The target is a galectin from fleas (Pulicidae).

Target sequence: MSFFDIFQECCGKSGLPPDITQKPPMPAPPTNHFIGHVPRPLRHGDVVVIKGTVAEEPEKFSINLCCDHHYPPRDIAYHSKTIFGDDDHVVTNQKVGNEWQEQSEPHSNPFQPGSDFTVTIHLNEDGIVTYEGHSNYLHECQHSHDVADVKTVQVWHDVQRVRELTFRFAD

Starting nanobody binder, numbered sequentially along its chain: QVQLVESGGGLVQAGGSLRLSCAASGFSVSNYPMYWYRQAPGKEREWVAAIDDEFDTAEYADSVKGRFTISRDNAKNTVYLQMNSLKPEDTAVYYCYVKVLSNYWGQGTQVTVSA

This is the structural model for those sequences.
Amino acid sequence: MSFFDIFQECCGKSGLPPDITQKPPMPAPPTNHFIGHVPRPLRHGDVVVIKGTVAEEPEKFSINLCCDHHYPPRDIAYHSKTIFGDDDHVVTNQKVGNEWQEQSEPHSNPFQPGSDFTVTIHLNEDGIVTYEGHSNYLHECQHSHDVADVKTVQVWHDVQRVRELTFRFAD
Amino acid sequence: QVQLVESGGGLVQAGGSLRLSCAASGFSVSNYPMYWYRQAPGKEREWVAAIDDEFDTAEYADSVKGRFTISRDNAKNTVYLQMNSLKPEDTAVYYCYVKVLSNYWGQGTQVTVSA
């Protein structure tokens, strides 16, 4: 299991970039952009576990099961976006052939600014059930992408740090 | 409260151009995908363009690809639709749309393209 343990990308660290460098107008990498590679094709019954910390003053973050190895992905099997502010909520979507599909109805936001979280994504035959801690806050029927096509787990935007990405295989 | 206000519609000759604006309030346009729809008389409302909030990637209906451009100005909290090479078939009421917690539509702006 060892080398498939967490790979923390340095791109997108919370806080400010080093001040000095102020370099030519080359695009900076995204501030909070974690990519973890899936070590084998996922199957129904598998579980993806992500531990991290929400930024102190978040606007949004997203957790993604992507069918691509790079950012930005063309295909996303499971996109969950958490939005903070006066209207805190979570929505889900999929991306098929570079086109966003229909966004879900809103769900309650279980995350707290500045707090640690454990997100657990269960890839069941009849849908994807996602927990924060012990509380399931999302239940989506998966229709567009085969879970075996997921290549990366990506966390975008206002997460200070992804501390762990773990895969629990059913078999 | 969420509100969308479209502007910039009008009468234009075929081959002309118009730029529509959708001024948003009650939410940040940087946090949600934004959409343009249109509805011609006697027809169902149809999707025209979208811009996502993750990558600023734009998508278009086949009938407008290459002629229309959607863009977003986060500082002004406004979404635009640049419409070039307009055709009489583009005549419609154009609506800005977002789904925040509920579906929100603007009141629409009329675009009329004369032959």
């Amino acid at each position: 299991m060892s080398f498939f343990d967490i790979f923390q990308e340095c791109c997108g660290k919370s806080g400010l970039p080093p001040d000095i460098t102020q370099k030519p107008p080359m695009p900076a990498p995204p501030t909070n952009h974690f990519i973890g590679h899936v070590p084998r094709p996922l199957r129904h019954g598998d579980v993806v576990v992500i531990k991290g910390t929400v930024a102190e003053e978040p606007e949004k973050f997203s957790i993604n099961l992507c069918c691509d190895h790079h950012y930005p992905p063309r295909d996303i099997a499971y996109h969950s976006k958490t939005i903070f502010g006066d209207d805190d909520h979570v929505v889900t979507n999929q991306k098929v052939g570079n086109e966003w599909q229909e966004q879900s109805e809103p769900h309650s936001n279980p995350f707290q600014p500045g707090s640690d979280f454990t997100v657990t994504i269960h890839l069941n035959e009849d849908g994807i059930v996602t927990y924060e801690g012990h509380s399931n806050y999302l239940h989506e029927c998966q229709h567009s992408h085969d879970v075996a096509d997921v290549k990366t787990v990506q966390v975008w935007h206002d997460v200070q740090r992804v501390r762990e990405l773990t895969f629990r295989f059913a078999d | 409260q969420v509100q969308l206000v479209e502007s910039g519609g009008g009468l234009v000759q075929a081959g002309g151009s118009l730029r529509l604006s959708c001024a948003a309030s009650g939410f940040s346009v940087s946090n949600y995908p934004m959409y343009w729809y249109r509805q011609a008389p006697g027809k169902e409302r149809e999707w025209v363009a979208a811009i996502d909030d993750e990558f600023d990637t734009a998508e278009y209906a086949d009938s407008v690809k290459g002629r229309f451009t959607i863009s977003r100005d986060n500082a002004k909290n406004t979404v635009y639709l640049q419409m070039n090479s307009l055709k009489p078939e583009d005549t419609a009421v154009y609506y800005c749309y977002v789904k925040v917690l509920s579906n929100y539509w603007g009141q629409g702006t009329q675009v009329t393209v004369s032959a």

The structures described here, and the binding outcomes drawn from them, are computed rather than measured.

The first variant combines E54I and L101R. In the binder's CDR2, Glu54 lies against target His79, Trp100 and Trp156 and hydrogen-bonds to His157, while Leu101 in CDR3 rests on target Asp87, His89 and Pro106. Binding computed for the pair is about unaltered. The variant cannot be placed reliably on the target, so it is unclear whether both changes are tolerated or one offsets the other. The starting sequence remains the working design.

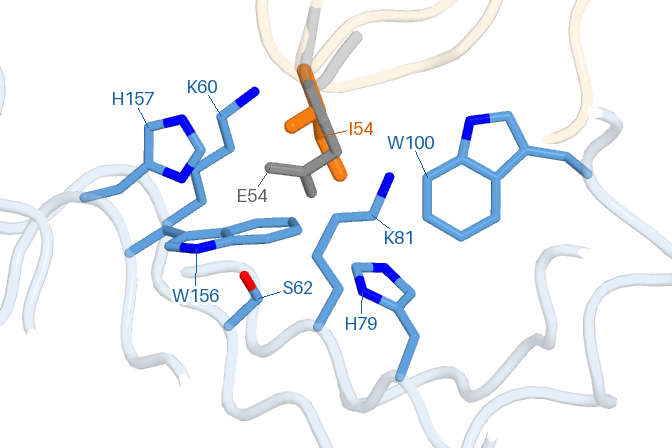
E54I near target His79, Trp100, Trp156 and His157, with the old side chain in gray, the new one in orange and target residues in blue. The close-ups each come from a single predicted structure, whose polar contacts are dashed; only those that persist from model to model count as bonds in the text.

D53Q and F55I both fall in CDR2. Binder Asp53 forms salt bridges with target Lys60 and Lys81, plus a backbone hydrogen bond to Lys60. Binder Phe55 sits among target Tyr71, Pro72, Pro73, Trp100 and Trp156. Assessed against the target, this variant shows a predicted loss in affinity and is set aside. Its pose is uncertain, but glutamine lacks the charge that pairs with the lysines, and isoleucine has no flat face to offer the surrounding rings. Either could account for the loss.

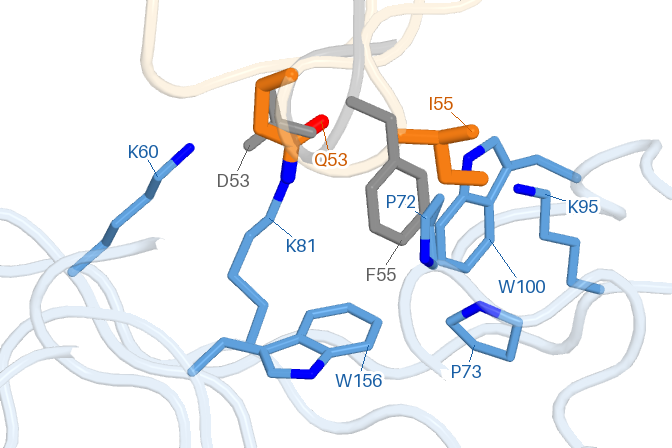
F55I and D53Q, overlaid on the earlier design's pose, near target Lys60, Pro72, Lys81, Trp100 and Trp156.

D53Y and F55L replace the same lysine-paired aspartate and ring-flanked phenylalanine of the binder. The pair amounts to a predicted downgrade to binding and is not kept. No dependable pose emerges. Tyrosine is bulky and uncharged, and leucine is hydrophobic but not aromatic, so the same two interactions are plausibly compromised.

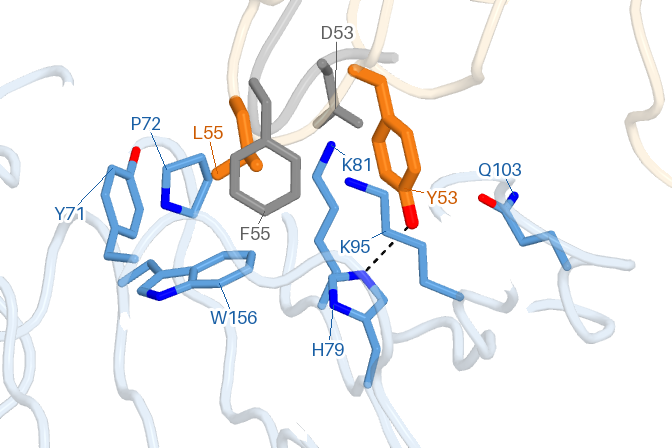
F55L and D53Y near target Tyr71, Pro72, Lys81 and Trp156.

The next variant carries P33H, E54L and E59H. Binder Pro33 in CDR1 only grazes target Lys81 and Gln103, Glu54 holds its hydrogen bond to target His157, and Glu59 in CDR2 lies against target Glu99. The computed result is weaker binding, and the working design stands. With three changes and no trustworthy pose, the cause cannot be assigned.

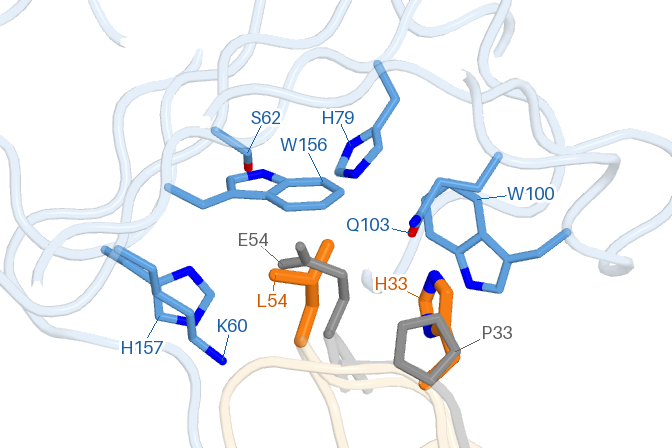
E54L and P33H near target His79, Trp100, Gln103, Trp156 and His157.

V100T alters a binder CDR3 residue that makes only slight contact with target Asp87 and His89. This variant shows a predicted gain in affinity and becomes the working design. Thr100 has no persistent contact with the target, the pose shifts, and binder Tyr32 loses a hydrogen bond to target Asp87. These contacts do not explain the gain. Threonine is a polar counterpart of valine in size and shape, and it may act indirectly through the way the loop sits.

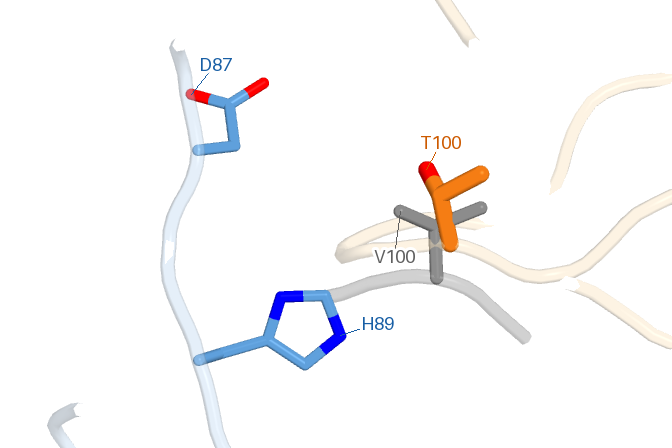
V100T near target Asp87 and His89.

E54T and F55H change adjacent binder residues, both of which lie against target Trp100 and Trp156. Together they are a large predicted downgrade to binding and are discarded. The model finds no reliable placement. Threonine may reach target His157 poorly, and histidine offers a smaller, more polar ring than phenylalanine to the target's prolines and aromatic residues.

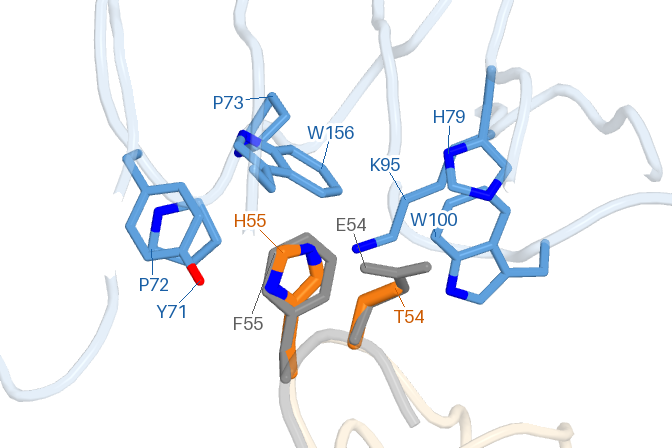
E54T and F55H near target Tyr71, Pro72, His79, Trp100 and Trp156.

S28N is paired with F55G. Binder Ser28 in CDR1 just brushes target Glu59, whereas Phe55 is packed into the target's cluster of rings. Computed binding is much weaker, so neither change is retained. The pose is unresolved, and although the two effects are not separated, F55G is the likelier cause because it removes the whole side chain and loosens the backbone.

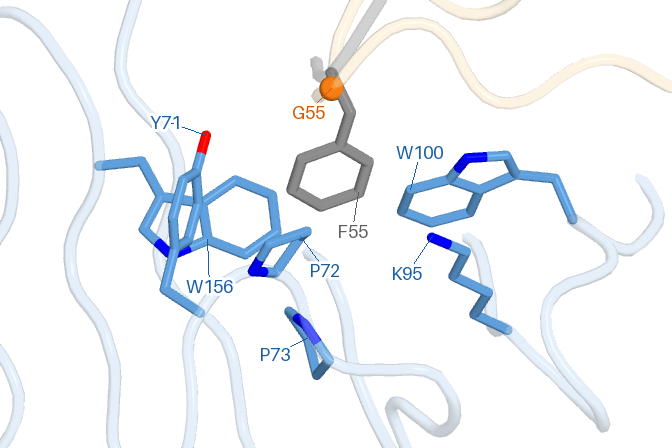
F55G near target Tyr71, Pro72, Pro73, Trp100 and Trp156.

S30R, D53E and F55W come next. Binder Ser30 in CDR1 hydrogen-bonds to target Glu59 and, through the backbone, to Lys60. Asp53 and Phe55 retain their salt bridges and ring packing, respectively. The variant shows a large predicted loss in affinity and is dropped. No convincing pose is available, but keeping an acid at 53 and an aromatic ring at 55 is apparently insufficient. The larger side chains may fit poorly, or Arg30 may be repelled by target Lys60.

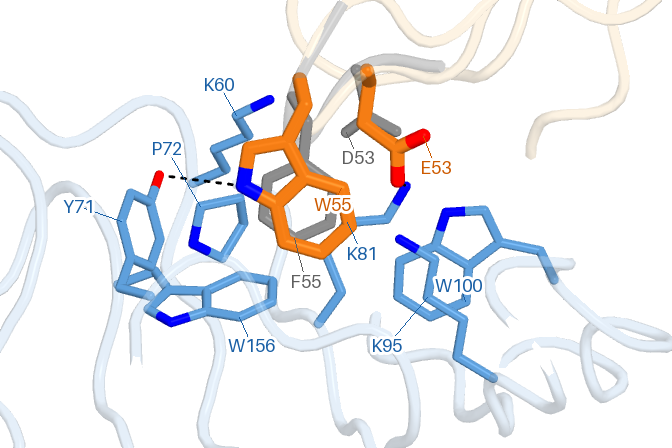
F55W and D53E near target Lys60, Tyr71, Pro72, Lys81, Trp100 and Trp156.

S30R and D53E, both beside target Lys60, are then combined with L101E, which replaces the binder leucine resting on target Asp87, His89 and Pro106. This set is a large predicted downgrade to binding and is not adopted. Its placement is also doubtful. Because binder Phe55 is intact, suspicion falls on the two shared changes, although Glu101 could contribute by bringing negative charge close to target Asp87.

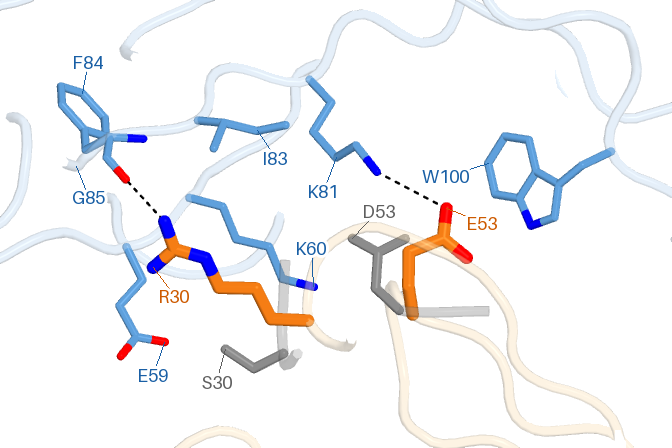
D53E and S30R near target Glu59, Lys60, Lys81 and Ile83.

D52R is tested alone. Binder Asp52 in CDR2 both hydrogen-bonds to and lies against target Trp100. Weaker binding is computed for this change, and Asp52 stays. The complex is not modelled with confidence, but the loss belongs to this one position. A short carboxylate can accept a hydrogen bond from tryptophan, a role for which the long, positive arginine side chain is probably unsuited.

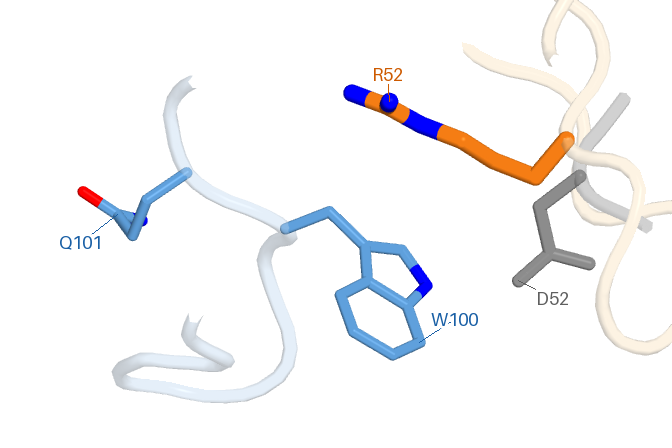
D52R near target Trp100 and Gln101.

Another variant joins P33I, E54D and T57V. Binder Pro33 scarcely reaches target Lys81, Glu54 contacts target His79, Trp100, Trp156 and His157, and Thr57 in CDR2 has no lasting partner. The variant shows a large predicted gain in affinity and becomes the working design.

Ile33 now packs against target Trp100 and Val57 against target Pro72. Asp54 gives up target His79 and Trp100 but keeps Trp156 and the hydrogen bond to His157. Elsewhere, binder Phe55 gains contact with target His33, binder Glu59 hydrogen-bonds to target Asn98, and binder Lys99 forms a backbone hydrogen bond with target Gln103. Added hydrophobic contact at two little-used positions is a plausible explanation, though no single change can be credited.

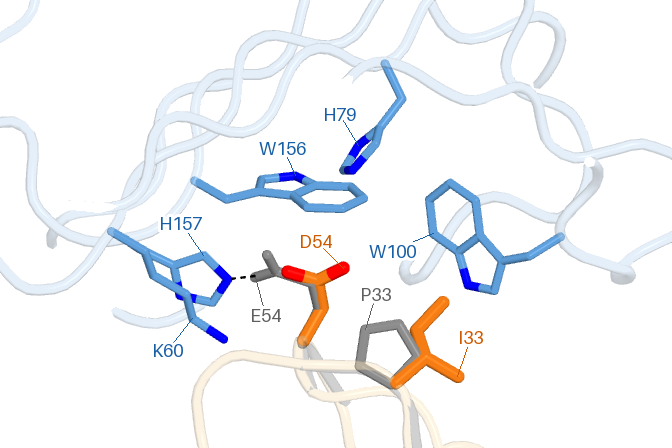
E54D and P33I near target Lys60, His79, Trp100, Trp156 and His157, with the old binder overlaid on the new pose.

L101I substitutes an isomer for the binder leucine that contacts target Asp87, His89 and Pro106. It is predicted to be roughly neutral for binding, and the working design is unchanged. Ile101 touches the same three residues, suggesting that this surface accepts either branching pattern.

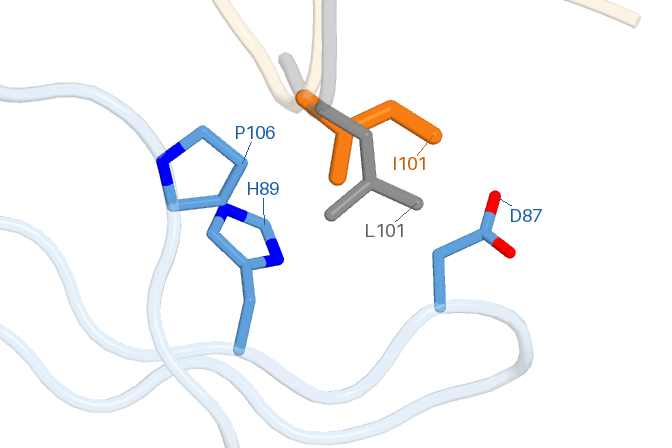
L101I near target Asp87, His89 and Pro106.

L101I, at that same CDR3 contact, is next paired with E59S. Binder Glu59 hydrogen-bonds to target Asn98 but also sits close to the negative charge of target Glu99. Tighter binding is computed for the pair, and both changes enter the working design. Ser59 makes no consistent contact, and Ile101 keeps the partners of the leucine. Since L101I alone is about neutral, the gain points to E59S. Relieving repulsion between the two glutamates probably outweighs the lost hydrogen bond.

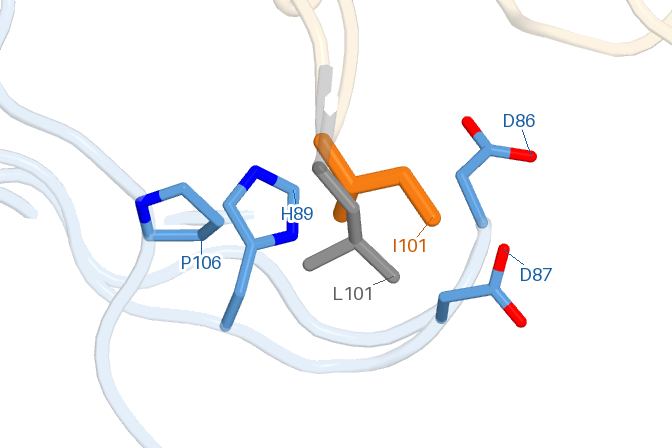
L101I near target Asp86, Asp87, His89 and Pro106.

F27N is combined with D54W. Binder Phe27 in CDR1 makes only glancing contact with target Asp86, and Asp54 lies against target Trp156 while hydrogen-bonding to His157. The variant shows a predicted gain in affinity and takes over as the working design.

Asn27 has no stable target contact, whereas Trp54 spreads across target Lys60, Phe61, Ser62, His79, Lys81, Trp156 and His157, a surface formed mostly by strands. Binder Asn31 gains a hydrogen bond to target Lys60, and framework Trp47 meets target Glu99. In exchange, binder Ser30 and Lys99 lose backbone hydrogen bonds to target Lys60 and Gln103, respectively, and binder Tyr32 leaves target His89. The broad indole ring probably fills space that the smaller side chains could not, although F27N may also contribute.

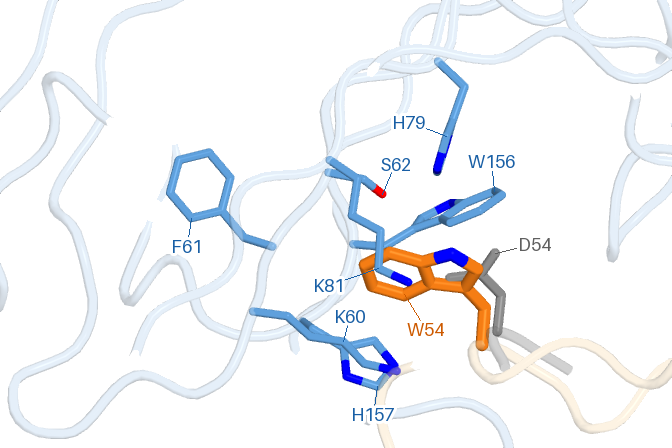
D54W near target Lys60, Phe61, Ser62, His79, Lys81, Trp156 and His157.

S30V and S59D replace two binder serines with only light contacts, Ser30 to target Lys60 and Ser59 to target Asn98 and Glu99. The combination is a large predicted downgrade to binding and is left out. Its pose is not well defined. Asp59 would restore negative charge beside target Glu99, consistent with the repulsion inferred earlier, but a cost from Val30 cannot be excluded.

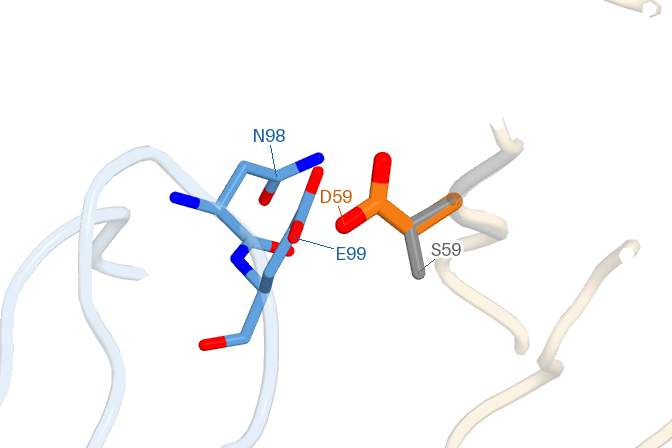
S59D, overlaid on the earlier design's pose, near target Asn98 and Glu99.

D52F, F55L and K99L span CDR2 and CDR3. Binder Asp52 hydrogen-bonds to target Trp100, and Phe55 contacts target His33, Tyr71, Pro72 and Trp156. Binder Lys99 lies along target Gln103 and hydrogen-bonds to its backbone. Computed binding is far weaker, and the working design is retained. No reliable pose is obtained. The variant removes two hydrogen-bonding side chains and an aromatic ring at once, and any of these losses could matter.

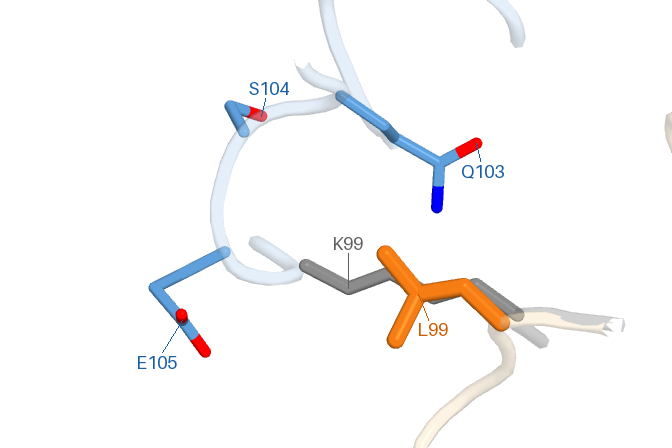
K99L, overlaid on the earlier design's pose, near target Gln103, Ser104 and Glu105.

The best design overall is the working design produced by F27N and D54W. Relative to the start, it carries F27N, P33I, E54W, T57V, E59S, V100T and L101I. Its interface is modelled with confidence, and its predicted binding is far stronger.

Final binder sequence: QVQLVESGGGLVQAGGSLRLSCAASGNSVSNYIMYWYRQAPGKEREWVAAIDDWFDVASYADSVKGRFTISRDNAKNTVYLQMNSLKPEDTAVYYCYVKTISNYWGQGTQVTVSA

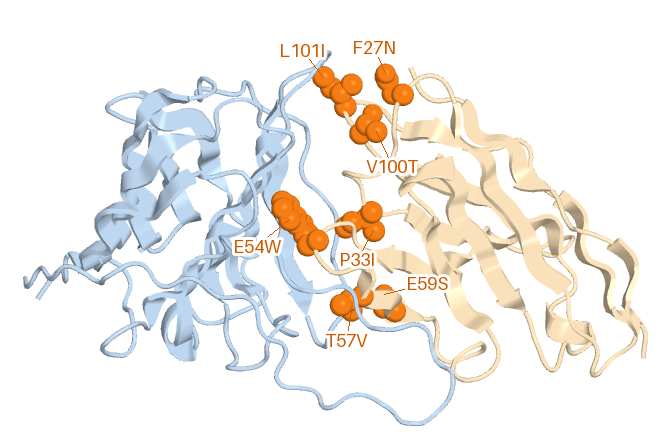
The whole final complex, with the target in pale blue, the binder in pale orange and side chains that differ from the start as orange spheres.

The predictions favor an interface centered on binder positions 52 to 55: a short hydrogen-bond acceptor at 52 for target Trp100, aspartate at 53 for target Lys60 and Lys81, tryptophan at 54 across the strand surface, and phenylalanine at 55 against target His33, Tyr71, Pro72 and Trp156. Around this core, they favor branched hydrophobic side chains at 33, 57 and 101, facing target Trp100, Pro72 and Pro106, respectively. Binder Asn31 and Lys99 supply hydrogen bonds, and Tyr32 rests on target Ile83. Small, neutral, polar residues suit binder positions 59 and 100.

The predictions argue against arginine at binder position 52 and against an acid at 59, beside target Glu99. Every variant that replaces binder Ser30, Asp53 or Phe55 is also predicted to bind less well. None of those replacements is tested alone, but the models favor leaving all three in place.